# A helical minibinder against a DUF3224 β-sheet

A β-sheet surface made of lysines, histidines and serines, with only scattered hydrophobic residues, poses an awkward problem: a binder must exclude water while giving the polar groups it covers something to pair with. Here the surface belonged to a bacterial DUF3224 domain-containing protein.

Target sequence: MSNLKQKHIGLLLFFFALTSFFACAHQQSIDPKDTDVEVWEIKLSGQTEGKLEMLMKRVEIGEGMYSIIGKISGTIDDHRGGFGEADFKFKGKIENKIFSAHLGGRSDMAEGPSSIVGKMNGTVEMLQGSGHWAMSHALGSSTGKYVMVKLR

Starting binder: SDERERLRREIAELARRAIEALERRFGSSDSFSDNQFFVAFWEILDGDPDIDWENPDYDMDEIYELAQEVLDEARRQ

Predicted complex (target, then binder):
Amino acid sequence: MSNLKQKHIGLLLFFFALTSFFACAHQQSIDPKDTDVEVWEIKLSGQTEGKLEMLMKRVEIGEGMYSIIGKISGTIDDHRGGFGEADFKFKGKIENKIFSAHLGGRSDMAEGPSSIVGKMNGTVEMLQGSGHWAMSHALGSSTGKYVMVKLR
Amino acid sequence: SDERERLRREIAELARRAIEALERRFGSSDSFSDNQFFVAFWEILDGDPDIDWENPDYDMDEIYELAQEVLDEARRQ
Repeated sequence: MSNLKQKHIGLLLFFFALTSFFACAHQQSIDPKDTDVEVWEIKLSGQTEGKLEMLMKRVEIGEGMYSIIGKISGTIDDHRGGFGEADFKFKGKIENKIFSAHLGGRSDMAEGPSSIVGKMNGTVEMLQGSGHWAMSHALGSSTGKYVMVKLR
Repeated sequence: SDERERLRREIAELARRAIEALERRFGSSDSFSDNQFFVAFWEILDGDPDIDWENPDYDMDEIYELAQEVLDEARRQ
């Protein structure tokens, strides 16, 4: 009995180490201490409310044009018991102050983790931005507005 | 370019895989919503090791438009 428990515990720890290693190898980490990473606060309103942090890198791809990539995380509340943590990747662009991004990730909404896809479209200045968001998951979708402010 | 055309073929294949998975679950391409499709497509896209998420030349609007085109075509058949 004890040897079987030790073998299962060892196997589980081995799988955890392997999955952690593969996750690190396949995901690009956005480090908030990196001087190339911008930190923004996002407030969502509408059918879902939220307070989120965006870590963003931008790469110039033309005059006034940037490819953007990063992570968005924090809390969201759909006012129907679906309050929880959200963790998204995003990719998009800034074209002459027009901000657009596609989001994908997971949230602990509606009784457990759900995959969510979404969009943000609006404008962005040096220190602030605003626009509209839409998010979809297996149980439904929601839309609203966002504001965002650069923290650093 | 040849890289862009390869990406489009890869995206179309991922969209078809999402459709096939949903058809096995729900019966036909008319039996699931666009929401369910894009969630399934995202999961496959996110898990694909051949898609360089950080490549600045990849346009997510184009990617999602192509996935929608593949879904629309499947529903016409």

All structures and outcomes below were computed, and none was tested by experiment.

The starting binder met the sheet through helix 2, helix 3 and the loop between them. Each candidate added one mutation to the reference, meaning the best design up to that point, and was compared with it.

## Helix 2 and the adjoining loop

The predicted interaction between the target and the N35L variant suffered badly. The binder's Asn35, in helix 2, had hydrogen-bonded to target Ser136. Leucine still touched the serine but could not pair with it, suggesting that shape alone was insufficient here.

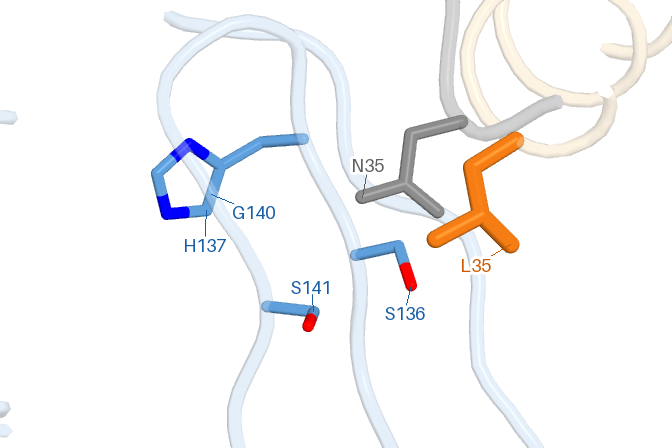
N35L near target Ser136 and Ser141, with the old side chain gray, the new one orange and target residues blue. Here and below, any dashes link polar atoms that lie close in one sampled model; the text counts only contacts that most of the models share.

With W42H, binding dropped sharply, per the model. Trp42, also in helix 2, had lain against target Lys89, Gly104 and Val117. The smaller histidine kept the glycine and valine but no longer reached Lys89, probably leaving this patch less well covered.

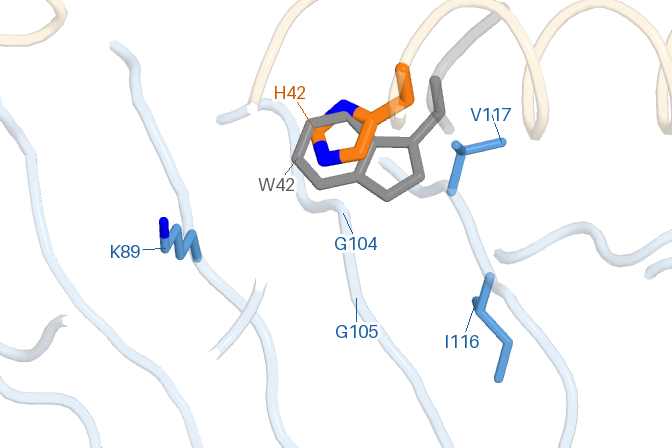
W42H with target Lys89, Gly104 and Val117.

Carrying W53D, the binder was predicted to be much weaker than the reference. Loop residue Trp53 had rested on target Ile69 and Lys91, its backbone hydrogen-bonding to the latter. The aspartate variant could not be placed reliably; a short carboxylate presumably could not replace the broad ring, even near lysines.

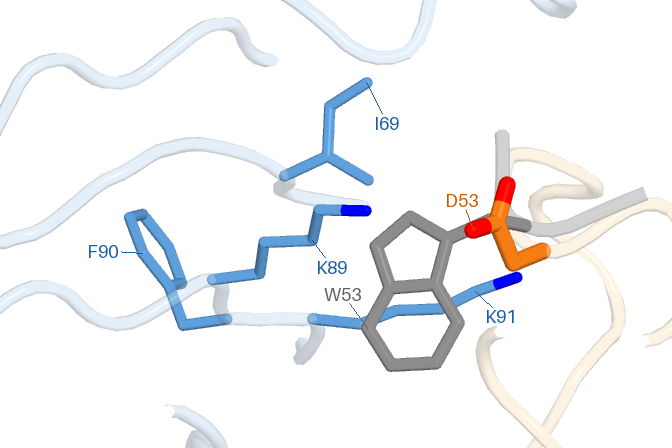
W53D with target Ile69, Lys89 and Lys91.

The W42R mutation raised the computed affinity. Arginine preserved the contacts with target Gly104 and Val117 and hydrogen-bonded to the backbone of Lys89, which tryptophan had only leaned on. Its long stem and polar tip seemed to suit both needs. The binder's Val39 also reached Val117, while Trp53 left Ile69. This candidate became the reference.

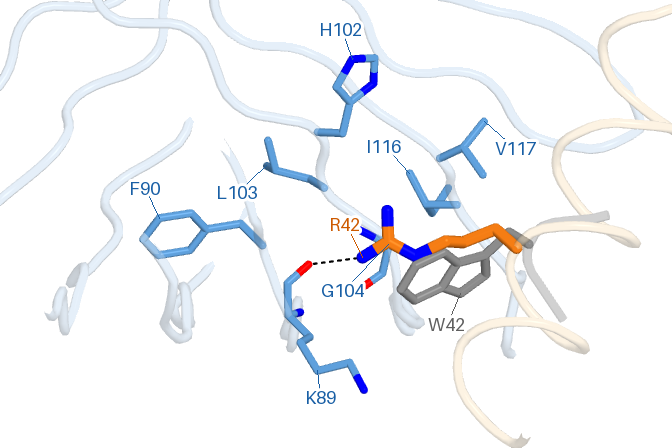
W42R with target Lys89, Gly104 and Val117.

For F38L, the predicted outcome was no real change in affinity. Phe38 in helix 2 had only grazed target Val117. Leucine sat more firmly against it, and the binder's Glu54 gained a salt bridge to target Lys57, but these additions brought no net benefit. Phe38 stayed.

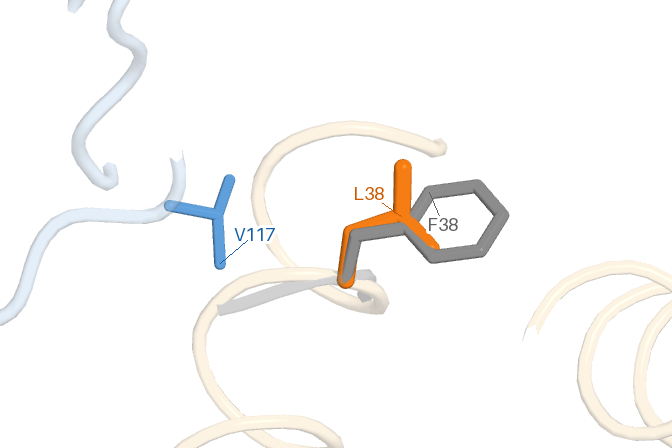
F38L beside target Val117.

## The lysine-rich strand and its neighbors

For the Y58L variant, modelled affinity rose relative to the reference. Loop residue Tyr58 had hardly met target Lys91, whereas leucine settled against it, plausibly on the hydrocarbon part of the lysine. Other contacts moved too: the binder's Pro56 traded target Val59 for Ile61, and Asn35 bonded to target Ser141. The reference now carried W42R and Y58L.

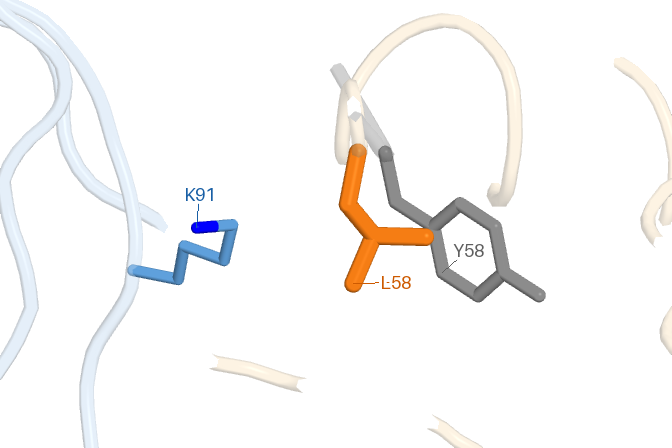
Y58L beside target Lys91.

The computed interaction suffered greatly in the E43F variant. Glu43 in helix 2 had touched and hydrogen-bonded to target Ser115. Phenylalanine offered bulk without a hydrogen-bonding group, which may explain why no dependable binding arrangement emerged.

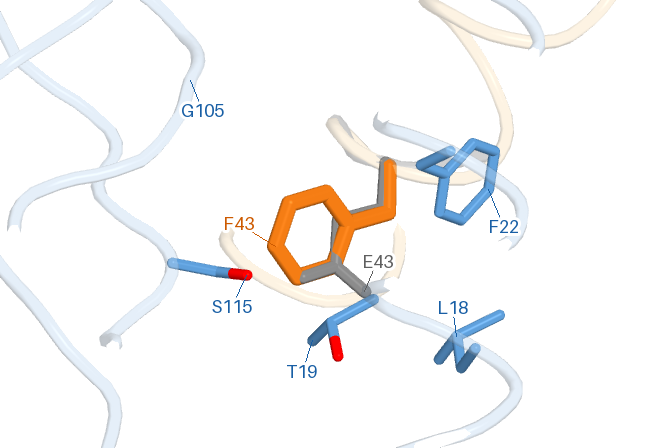
E43F laid onto the earlier design's pose, with target Phe22 and Ser115.

With L58Q, predicted binding dropped. Glutamine only brushed target Lys91, the binder shifted, and the Ser141 and Ile61 contacts that had arrived with leucine disappeared. Together with the tyrosine result, this suggested a preference for a compact nonpolar side chain.

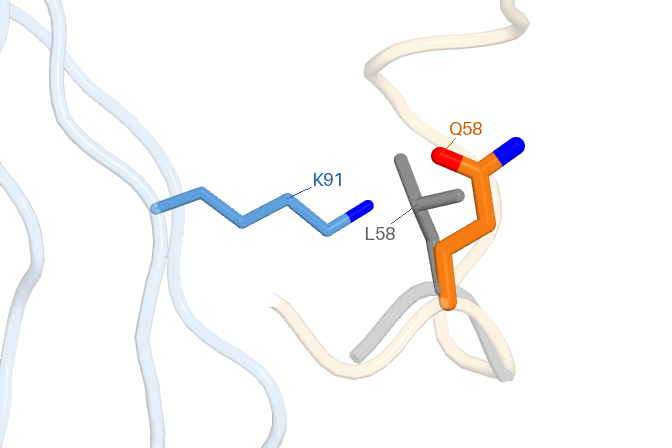
L58Q beside target Lys91.

Carrying R42E, the binder was expected to be far weaker than the reference, and its placement was uncertain. Glutamate might seem a natural partner for target Lys89, but arginine had bonded to that residue's backbone. A carboxylate cannot donate such a hydrogen bond.

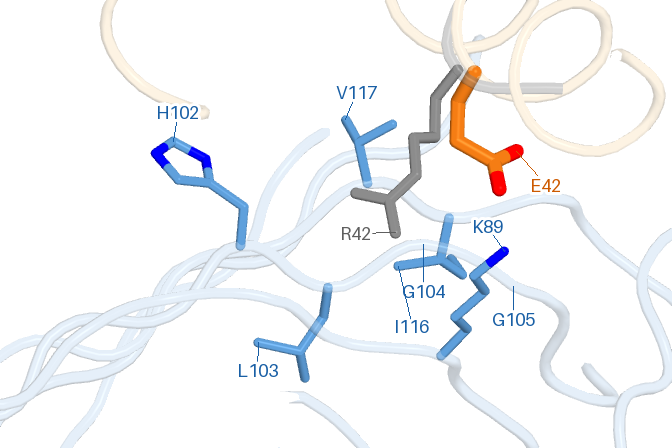
R42E laid onto the earlier design's pose, with target Lys89, Gly104 and Val117.

## Helix 3 and the flanks of helix 2

The M60Q mutation lowered modelled affinity steeply. Methionine and glutamine both lay against target Lys91 and His102 from helix 3, so the likely cost was placing a polar amide in a nonpolar contact. The binder's Arg42 also switched its backbone partner from Lys89 to Leu103, and Trp53 lost a contact with Lys89.

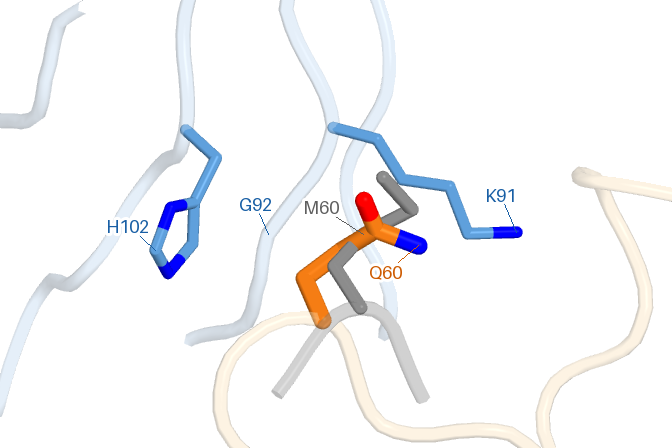
M60Q with target Lys91 and His102.

For Q36L, the prediction was essentially unchanged affinity. Either side chain reached from helix 2 to target Ala138, and extra hydrophobicity apparently added little. The binder's Asn35 lost its bond to Ser141 while gaining contact with Ser136. Gln36 was retained.

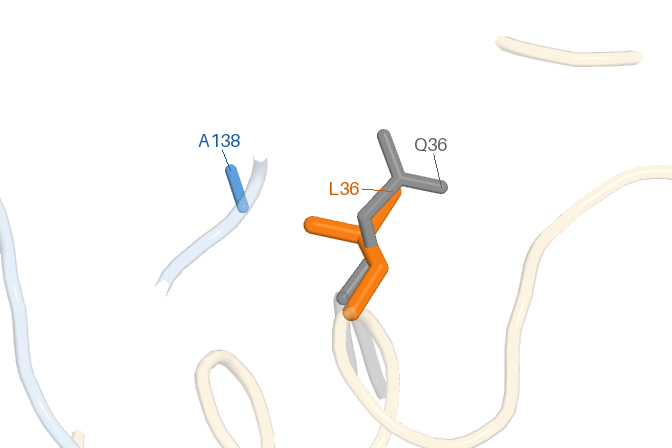
Q36L beside target Ala138.

For the D46S variant, computed affinity fell far below the reference. Asp46 in helix 2 had only lightly touched target His26, Lys89 and Gly104, and serine made no lasting contact. The binder also lost the Trp53 contact with Lys89 and the Asp59 salt bridge to Lys93. Negative charge near the lysines may have mattered more than the sparse contacts implied.

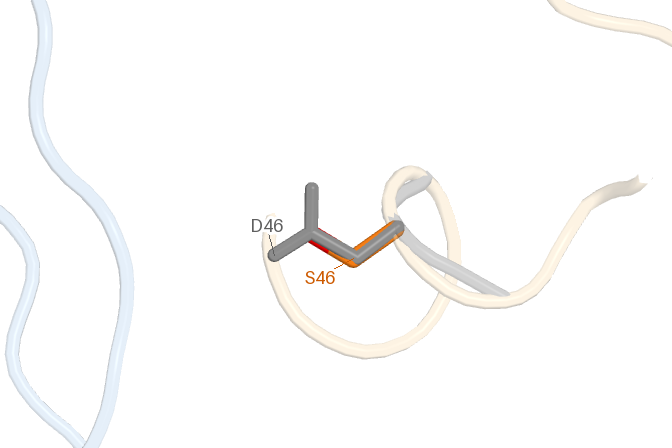
D46S with the old binder laid onto the new pose and no target residue close enough to be drawn.

The predicted interaction was largely unaffected in the F38S variant. Serine, like phenylalanine, only skimmed target Val117, while the binder's Arg42 added a bond to the Leu103 backbone. With leucine also neutral, position 38 appeared to contribute little. The reference stood.

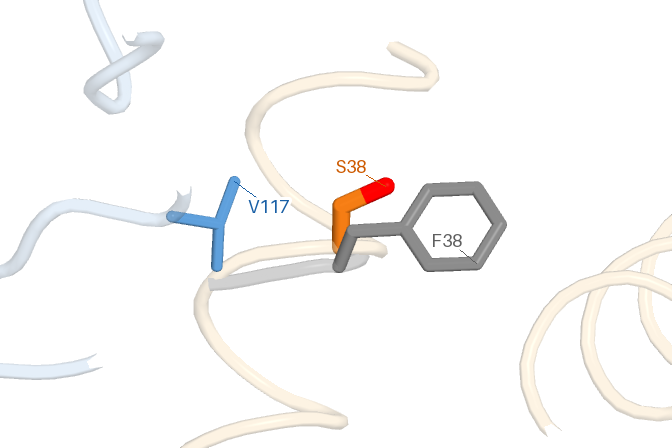
F38S beside target Val117.

With S33D, binding held steady, per the model. Ser33, in the loop before helix 2, had been marginally in contact with target Ala138, and aspartate found no stable partner. The binder's Gln36 left Ala138 and Asn35 again exchanged its Ser141 bond for contact with Ser136, at no evident cost. The mutation was not kept.

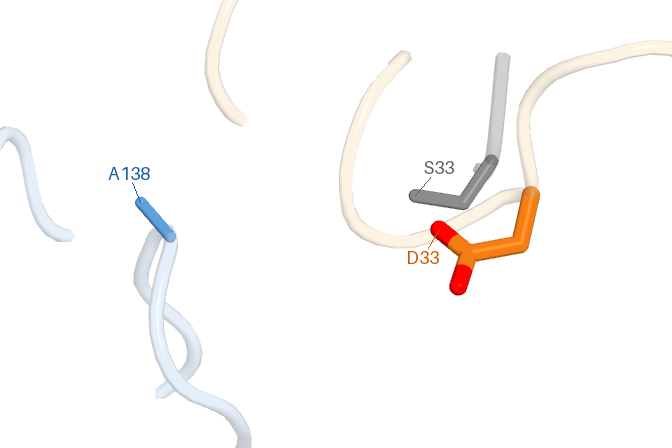
S33D beside target Ala138.

## The Gly104 patch and helix 1

Carrying R42K, the binder was predicted to be much weaker than the reference. Lysine kept the charge and the contact with target Val117, but lost Gly104 and the Lys89 backbone bond. The binder's Trp53 also stopped resting on Lys89 and Lys91. Charge alone seemed unable to replace arginine's longer reach and flat guanidinium group.

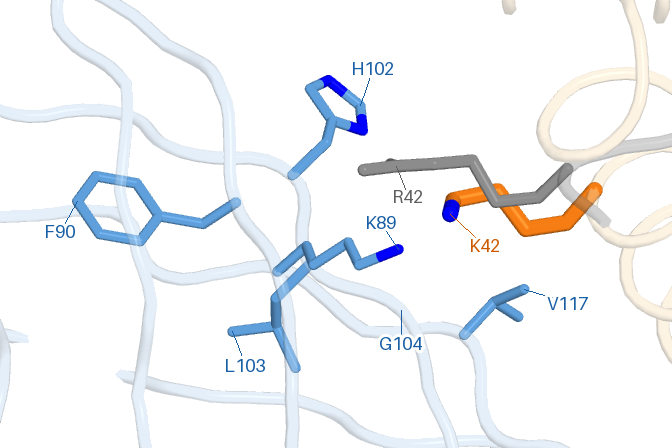
R42K with target Lys89, Gly104 and Val117.

The R42I mutation caused a large fall in computed affinity. Of arginine's partners, the short, branched isoleucine retained only target Val117. The binder shifted, and its loop lost the packing of Trp53 on Lys91 and Pro56 on Ile61. Hydrophobicity without reach was apparently inadequate.

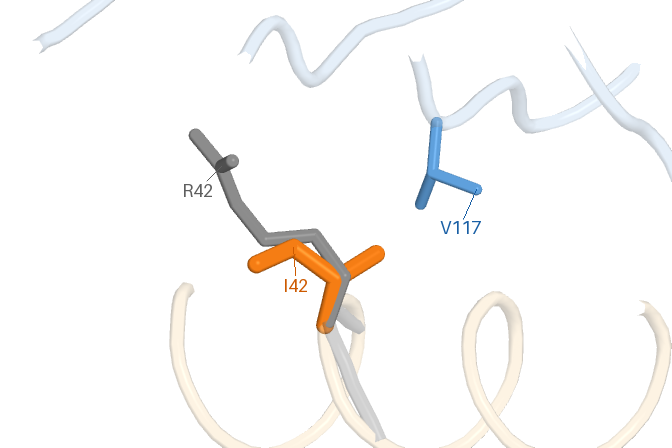
R42I beside target Val117, with the old binder laid onto the new pose.

For R25L, the predicted outcome was a large loss of affinity, with no trustworthy bound arrangement. Arg25 in helix 1 had made no persistent contact with the target, so the contacts did not explain this result. An effect on the binder's own fold was possible but not shown.

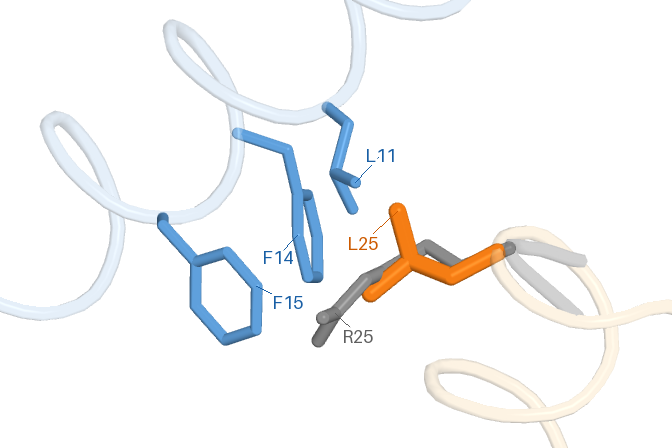
R25L laid onto the earlier design's pose, with target Leu11, Phe14 and Phe15.

For the R42Q variant, modelled affinity fell well below the reference. Glutamine covered target Gly104 and Val117 but missed the Lys89 backbone. Like histidine, it held that pair of residues without spanning to Lys89, as both tryptophan and arginine had.

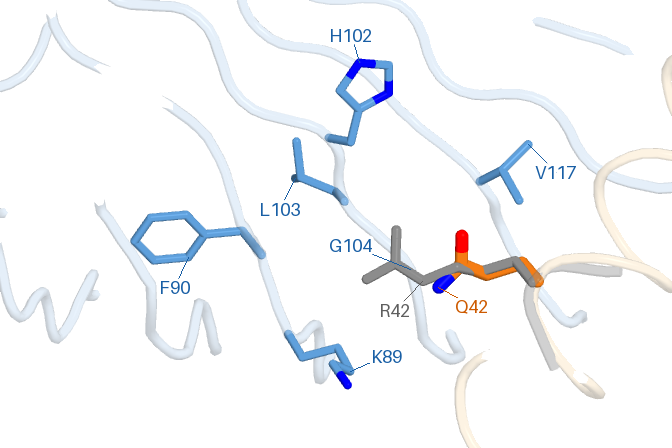
R42Q with target Lys89, Gly104 and Val117.

## The whole binding face

The best design carried W42R and Y58L. Its predicted binding was far better than that of the starting binder, and its interface was modelled with confidence.

Final binder: SDERERLRREIAELARRAIEALERRFGSSDSFSDNQFFVAFREILDGDPDIDWENPDLDMDEIYELAQEVLDEARRQ

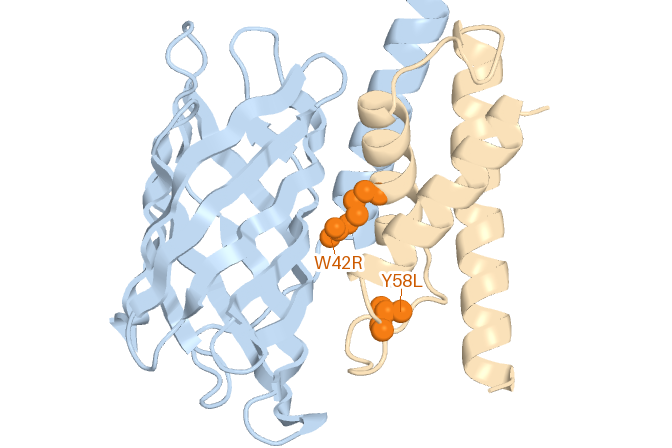
The final complex, with the target pale blue, the binder pale orange and the side chains that differ from the start as orange spheres.

On helix 2, the predictions favored arginine at position 42, covering target Gly104 and Val117 while bonding to the Lys89 backbone. Tryptophan came second, and the shorter replacements all did poorly. They also favored hydrogen-bonding side chains facing the target's serines, Asn35 and Glu43, and the acidic Asp46 near Lys89.

In the loop and helix 3, they favored nonpolar side chains around target Lys91: the broad Trp53, the compact Leu58 and the flexible Met60. The binder's Asp59 and Asp61 supplied salt bridges to Lys93, and Asp61 to Lys119 as well, though neither was mutated. Positions 33, 36 and 38 tolerated the changes tried.

The predictions argued against polar replacements around Lys91, hydrophobic replacements opposite the serines, and assuming that a residue with little or no contact, such as Asp46 or Arg25, was free to change.